Engineer: The target is an anti-sigma factor antagonist from Planotetraspora: MELLNVTVEPAHQQVTVRVRGEIDIATADHLQHILDAALQEAQVSRLEVDMSGVRFMDCSGLRALLHAKERLEKDGGTITLVNLTPQVDRVLSILGFDHSLSHNLLDSKA

The starting nanobody, numbered sequentially, is: QVQLQESGGGLVQAGGSLRLSCAASGSDVSEYSSTWYRQAPGKQREWVATMLRSGKATYASSVEGRFTLSRDNAKNTVYLQMNSLKPEDTAVYYCNLQKREDFYWGQGTQVTVSS

The two are predicted to dock like this:
């Protein structure tokens, strides 16, 4: 199991969370707890998750990110994933999500 | 450049308490988020708790309610207060400080909880 490193950089009404490592069933709980704590600190309208250090993510990782999205949307906030690696981008594409974790309304067959 | 020294480990009876310290030099602890990890014999290293730079702390489910993080900026030290210890808490505990792409590790301190 590889350790997950998560840093939180708050700014005016935005939080940037930088993730490094693999996000799988062994590490997703860690990510979810950090995201929850970051969102509780201040009024957050935008959450940016820098995925440049994430070469692998599975469905458990996506679930942790969707949990954060749900919490933000209660207060009108948004999430954006940036600097996605090819594997993470593929996981989102296969499951029909864009980089704001919104489900595509008009899916096409791949 | 940044060096961490962990201390406070030892042997304790189940139900007892220990306070681990992570003393830093070369930079202020207030500039970093601080994380404790632990590794039991034959197991992989696992996340225990993180304190964000703001002082907000979050804990793994296995230790929530029993462990508390705190920080003393004047002593440049992060503490992990461990109460109601159980044999399954036996492990080497590691302190980690991180900021952006910088991260630093201590050498670890042994905690042994006897039944």
């Amino acid at each position: 199991m590889e350790l997950l490193n998560v840093t939180v950089e708050p700014a005016h009404q935005q939080v940037t969370v930088r993730v490094r490592g693999e996000i799988d069933i062994a590490t997703a709980d860690h990510l979810q707890h950090i995201l929850d704590a970051a969102l509780q600190e201040a009024q957050v309208s935008r959450l940016e998750v820098d995925m440049s250090g994430v070469r692998f993510m599975d469905c458990s990782g996506l679930r942790a990110l969707l949990h954060a999205k749900e919490r933000l949307e209660k207060d009108g906030g948004t999430i954006t994933l940036v600097n996605l690696t090819p594997q993470v981008d593929r996981v989102l594409s296969i499951l029909g999500f864009d980089h704001s974790l919104s489900h595509n309304l008009l899916d096409s067959k791949a | 450049q940044v060096q961490l020294q962990e201390s406070g480990g030892g042997l304790v009876q189940a139900g007892g308490s220990l306070r681990l310290s992570c003393a830093a030099s070369g930079s202020d602890v207030s500039e970093y988020s601080s994380t404790w990890y632990r590794q039991a014999p034959g197991k992989q290293r696992e996340w225990v708790a993180t304190m964000l730079r703001s002082g907000k702390a979050t804990y793994a489910s296995s230790v929530e309610g029993r462990f508390t993080l705190s920080r003393d900026n004047a002593k440049n030290t992060v503490y992990l207060q461990m109460n109601s210890l159980k044999p399954e808490d036996t492990a080497v505990y590691y302190c980690n400080l991180q900021k952006r792409e910088d991260f630093y590790w201590g050498q670890g301190t042994q905690v042994t909880v006897s039944s």

Analyst: All structures and outcomes here are computed, with effects judged from interface scores rather than measured.

Engineer: What does p.Thr50Trp + p.Leu52Tyr do in the binder's CDR2?

Analyst: Thr50 rests against target Ile34, and Leu52 against target Val8, Ala37, Ala38 and Glu41. The mutant scores far below the starting design. No reliable binding pose emerges; two aromatic rings may be too bulky beside the target helix.

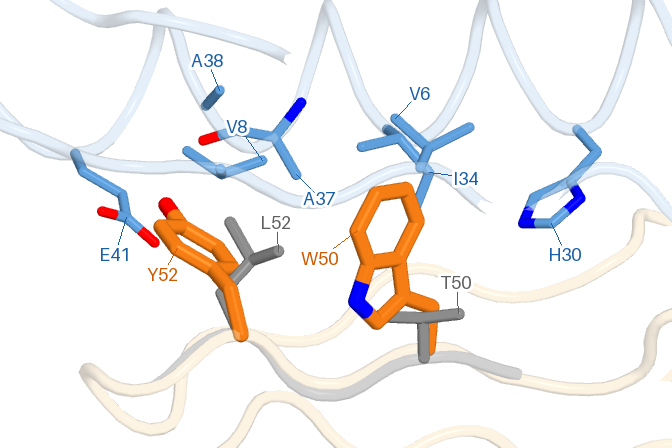
Overlay of p.Thr50Trp + p.Leu52Tyr on the starting pose, with old side chains gray, new ones orange, and target residues including Val8, Ile34 and Ala37 blue. Here and below, any dashes link polar atoms that lie close in one sampled model; the description keeps to bonds found in a majority of the models.

Engineer: And p.Thr50Arg alone?

Analyst: This replaces the small threonine touching target Ile34, and is far inferior by the score. Its placement is uncertain, but a long, charged side chain probably suits that hydrophobic contact poorly.

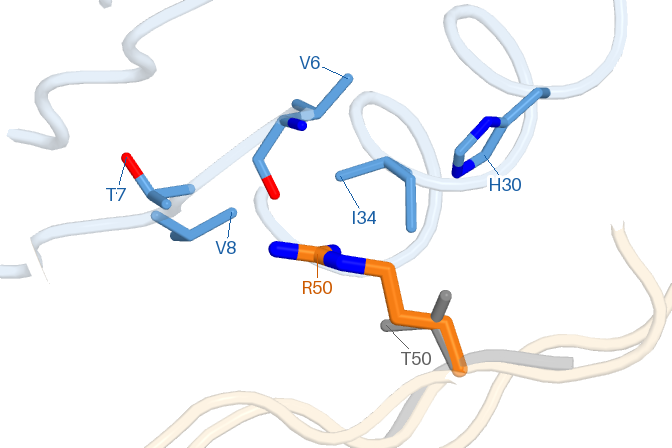
Overlay of p.Thr50Arg on the starting pose, near target His30 and Ile34.

Engineer: What about p.Leu52Lys?

Analyst: Leu52 meets target Glu41 as well as Val8 and the two alanines. The mutant is predicted to bind much more weakly, with no dependable pose. Any attraction to Glu41 apparently cannot offset putting a charge in a mostly nonpolar patch.

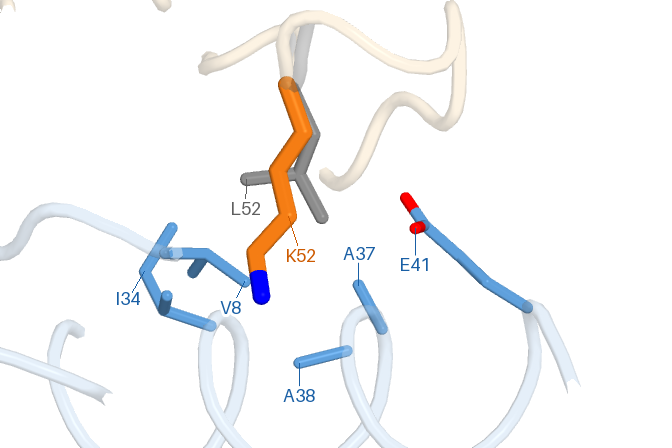
Overlay of p.Leu52Lys on the starting pose, near target Val8 and Glu41.

Engineer: How does p.Leu52Trp + p.Arg53Lys fare?

Analyst: Leu52 occupies that patch, while its neighbor Arg53 only grazes target Pro10. The pair scores far below the start. The new contacts are unresolved; crowding by tryptophan is plausible, though neither substitution is isolated.

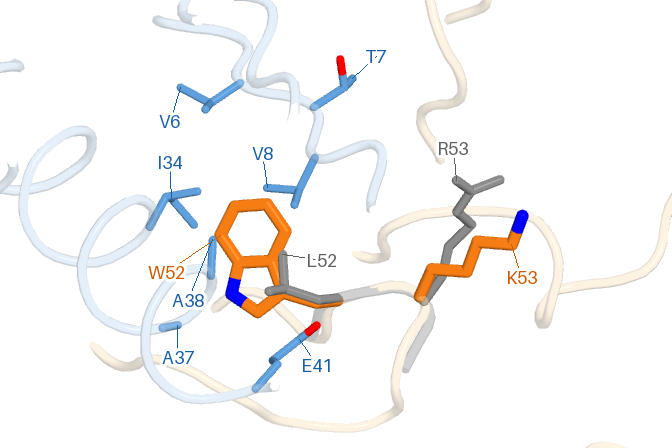
Overlay of p.Leu52Trp + p.Arg53Lys on the starting pose, near target Val8 and Ala38.

Engineer: And p.Leu52Met?

Analyst: The leucine against target Val8, Ala37, Ala38 and Glu41 becomes another nonpolar residue, and the mutant is inferior by the score. Methionine reaches the same residues, so the contacts do not explain the drop. Leucine's branched, less flexible shape may fit better.

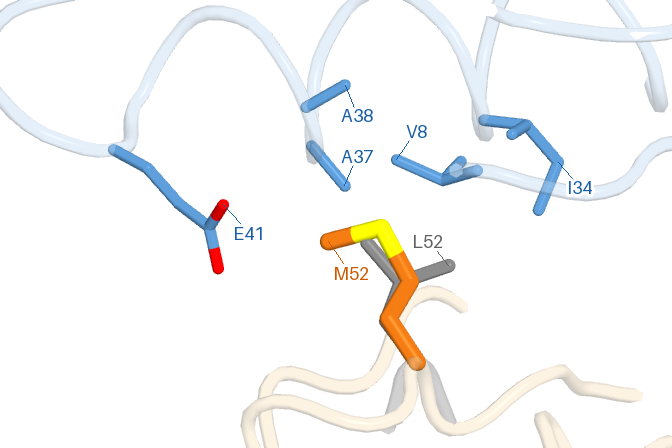
Close-up of p.Leu52Met with target Val8, Ala37, Ala38 and Glu41.

Engineer: What does p.Leu52Tyr do by itself?

Analyst: It replaces the leucine between target Val8 and the helix, leaving binder Thr50 intact. Predicted binding is much weaker, and no trustworthy pose results. Tyrosine alone is enough to do this, probably through its bulk.

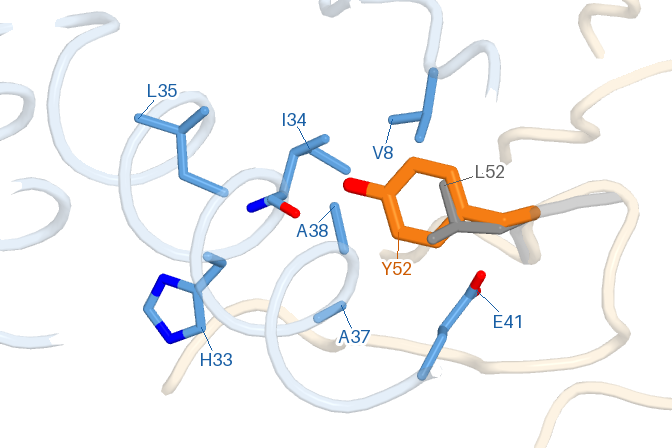
Overlay of p.Leu52Tyr on the starting pose, near target Val8, Ala37 and Ala38.

Engineer: In CDR3, what about p.Arg100Asn?

Analyst: Arg100 brushes target Thr7, Glu9 and Arg18. The mutant scores about level with the start, which remains the current lead. Asparagine still skims Thr7 and Glu9, suggesting a peripheral position.

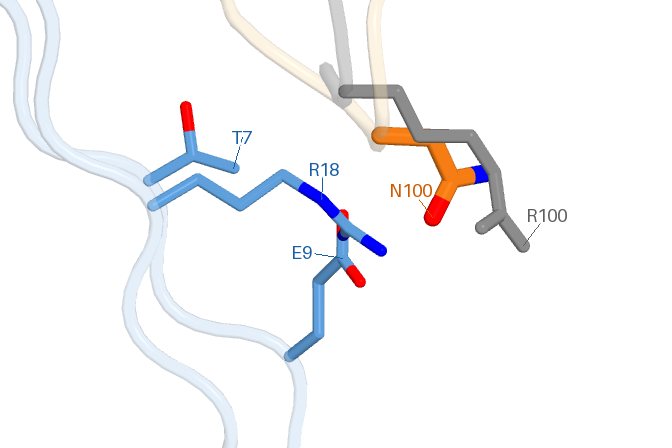
Close-up of p.Arg100Asn with target Thr7, Glu9 and Arg18.

Engineer: And p.Gln98Asn?

Analyst: Gln98, also in CDR3, lies against Thr7 on a target strand. The mutant is superior by the score and becomes the current lead. Asn98 touches the same threonine, so no new partner explains the gain; the shorter amide may sit more comfortably.

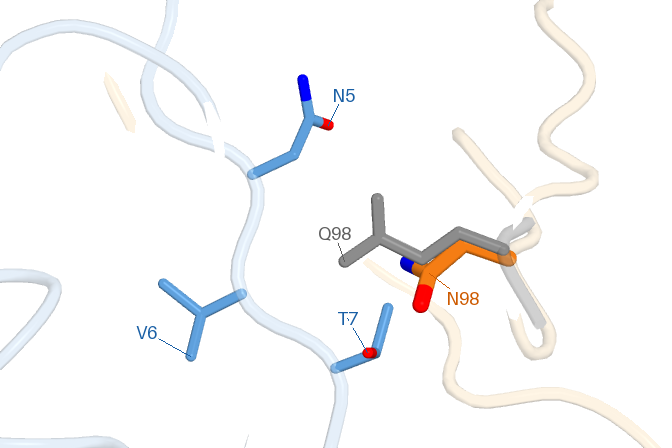
Close-up of p.Gln98Asn with target Asn5, Val6 and Thr7.

Engineer: On that background, what does p.Lys56Thr + p.Asn98Tyr do?

Analyst: Lys56 in CDR2 contacts target Ala37, Gln40 and Glu41, hydrogen bonding to Gln40, while Asn98 touches target Thr7. The mutant scores below the current lead. Thr56 hydrogen bonds to Glu41 instead, and Tyr98 shifts to target Asn5. Binder Arg45 gains a hydrogen bond to the target Met1 backbone, but binder Thr58 loses Ala37. Lost packing may outweigh the gains, though either substitution could be responsible.

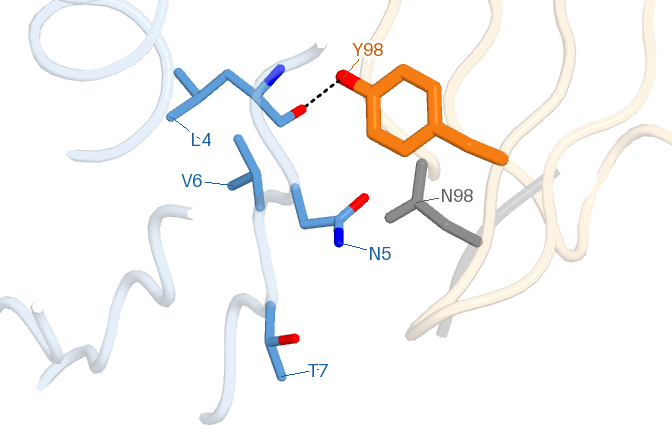
Close-up of p.Asn98Tyr with target Asn5 and Thr7.

Engineer: What about p.Thr50Met + p.Leu52Phe?

Analyst: In the current lead, Thr50 meets target Ile34, and Leu52 meets target Val8 and Ala37. The mutant is far inferior by the score and cannot be placed reliably. Both replacements are hydrophobic but larger, which suggests limited room.

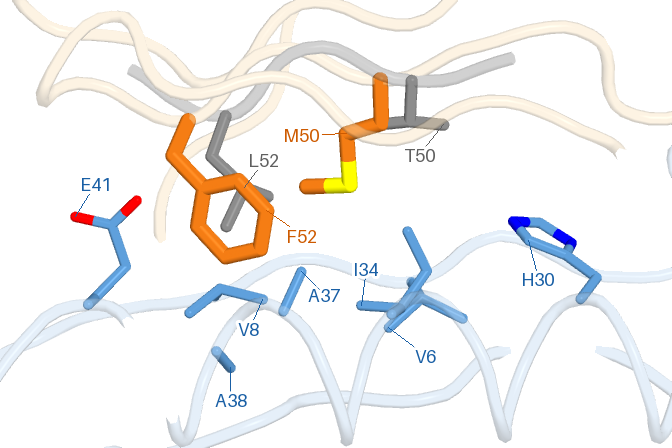
Close-up of p.Thr50Met + p.Leu52Phe with target Val8, Ile34 and Ala37.

Engineer: And p.Lys56His + p.Arg100Lys?

Analyst: Lys56 hydrogen bonds to target Gln40, and Arg100 lightly contacts target Thr7 and Glu9. The score is essentially unchanged, so the current lead stays. His56 keeps the packing on target Ala37, Gln40 and Glu41 without the hydrogen bond, while Lys100 settles against Glu9. These effects may be small or may cancel.

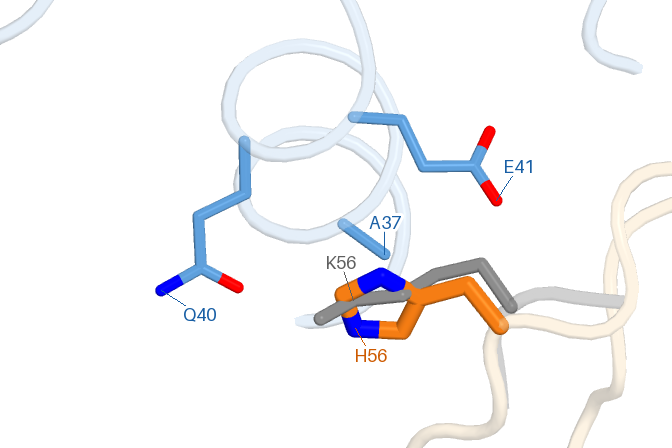
Close-up of p.Lys56His with target Ala37, Gln40 and Glu41.

Engineer: How does p.Leu52Asn + p.Lys56Arg fare?

Analyst: Leu52 covers target Val8 and Ala37, and Lys56 lies along target Ala37, Gln40 and Glu41. The pair is predicted to bind much more weakly, with no convincing pose. A polar amide in leucine's nonpolar site is a likely cause, but is not tested separately.

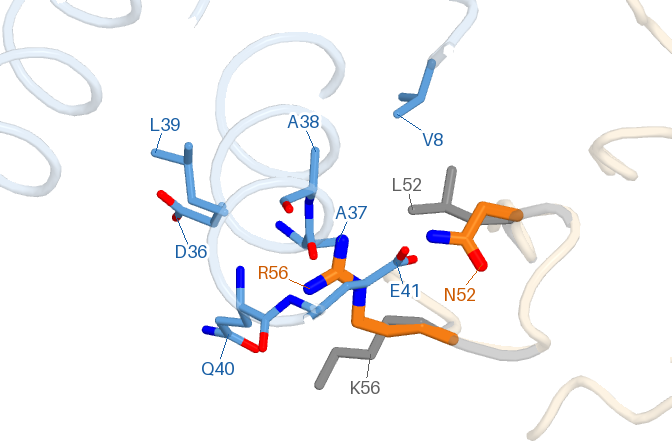
Overlay of p.Leu52Asn + p.Lys56Arg on the current lead's pose, near target Val8, Ala37 and Gln40.

Engineer: What about p.Thr58Ile + p.Glu101Asp?

Analyst: Thr58 in CDR2 sits against target His33 and Ala37; Glu101 in CDR3 just reaches target Arg18. This mutant scores far below the current lead. Its geometry is uncertain, so crowding of the helix by isoleucine is only a guess.

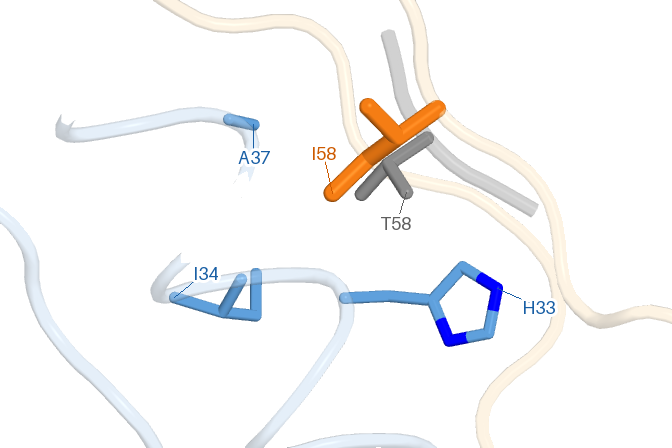
Close-up of p.Thr58Ile with target His33, Ile34 and Ala37.

Engineer: And p.Leu52Pro + p.Glu101Arg?

Analyst: Leu52 contacts target Val8 and Ala37, and Glu101 grazes target Arg18. By the score the mutant is far inferior, and it lacks a credible pose. Proline could distort CDR2, arginine could repel Arg18, or both.

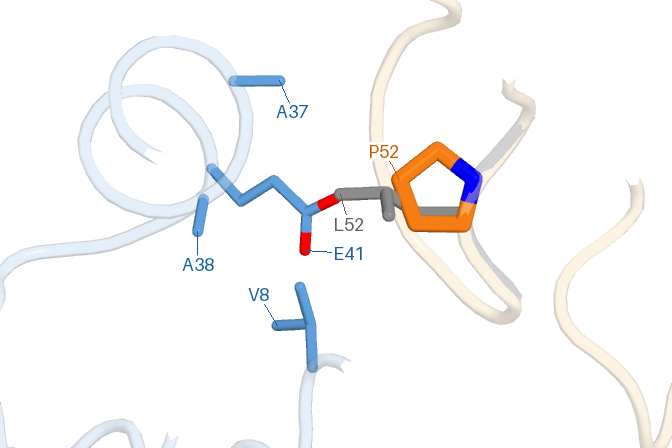
Overlay of p.Leu52Pro on the current lead's pose, near target Val8 and Ala37.

Engineer: What does p.Ser33Gln + p.Lys56Arg do?

Analyst: Ser33 in CDR1 has no consistent target contact; Lys56 touches target Ala37, Gln40 and Glu41. The mutant is predicted to bind much more tightly and becomes the current lead. Gln33 hydrogen bonds to the backbone of target Val6 and Val8 and rests on Thr7. Arg56 keeps the Ala37 contact and Gln40 hydrogen bond, adding a bond to Gln40's backbone and a salt bridge with Glu41. Binder Tyr37 and Asn98 gain hydrogen bonds to target Asn5 and Thr7, respectively. Glutamine's reach and arginine's multiple donors plausibly both help, but their shares cannot be separated.

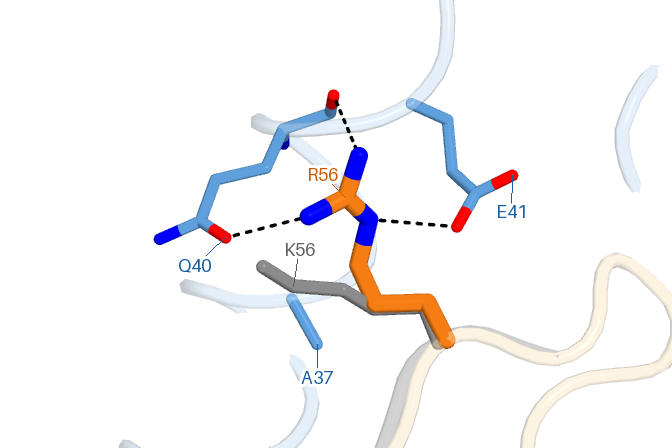
Close-up of p.Lys56Arg with target Ala37, Gln40 and Glu41.

Engineer: From there, what about p.Leu52Lys + p.Thr58Asn?

Analyst: Leu52 now touches target Val8, Ala37 and Glu41, and Thr58 touches target His33 and Ala37. The mutant scores far below the current lead, with no reliable placement. Lysine at 52 is already damaging alone in the starting design, so it may suffice here; asparagine's effect is unknown.

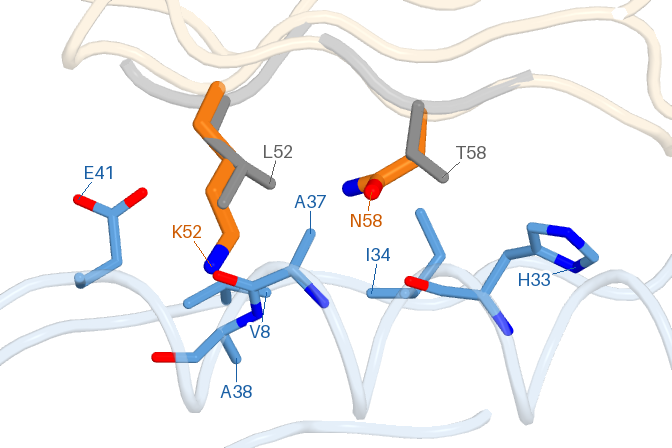
Overlay of p.Leu52Lys + p.Thr58Asn on the current lead's pose, near target Val8, His33 and Ala37.

Engineer: Which design is best overall?

Analyst: The one carrying p.Ser33Gln + p.Lys56Arg + p.Gln98Asn, which scores far above the start and has a confidently modelled interface: QVQLQESGGGLVQAGGSLRLSCAASGSDVSEYQSTWYRQAPGKQREWVATMLRSGRATYASSVEGRFTLSRDNAKNTVYLQMNSLKPEDTAVYYCNLNKREDFYWGQGTQVTVSS

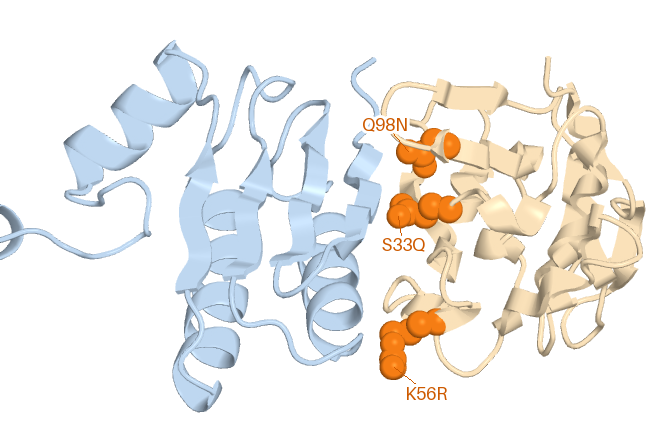
The whole final complex, with target pale blue, binder pale orange, and the side chains of p.Ser33Gln + p.Lys56Arg + p.Gln98Asn as orange spheres.

Engineer: What does this target want from a binder?

Analyst: The predictions favor compact side chains against the target helix: binder Thr50 on Ile34, Thr58 on His33 and Ala37, and Leu52 between Ala37 and strand residue Val8. Around these, they favor polar groups of suitable length: binder Gln33 for the target strand's backbone, Asn98 for Thr7, and Arg56 for Gln40 and Glu41. Framework aromatics, never varied here, also carry the modelled interface, with Tyr37 and Trp105 on target Leu3, and Trp47 on target His30 and His33. Binder position 100 appears tolerant.

They disfavor arginine at 50 and replacing Leu52, where even methionine scores lower and every mutant with an aromatic, charged, polar or proline residue scores far lower. Other bulky residues at 50 and changes at 58 also look risky, though that evidence comes only from paired substitutions.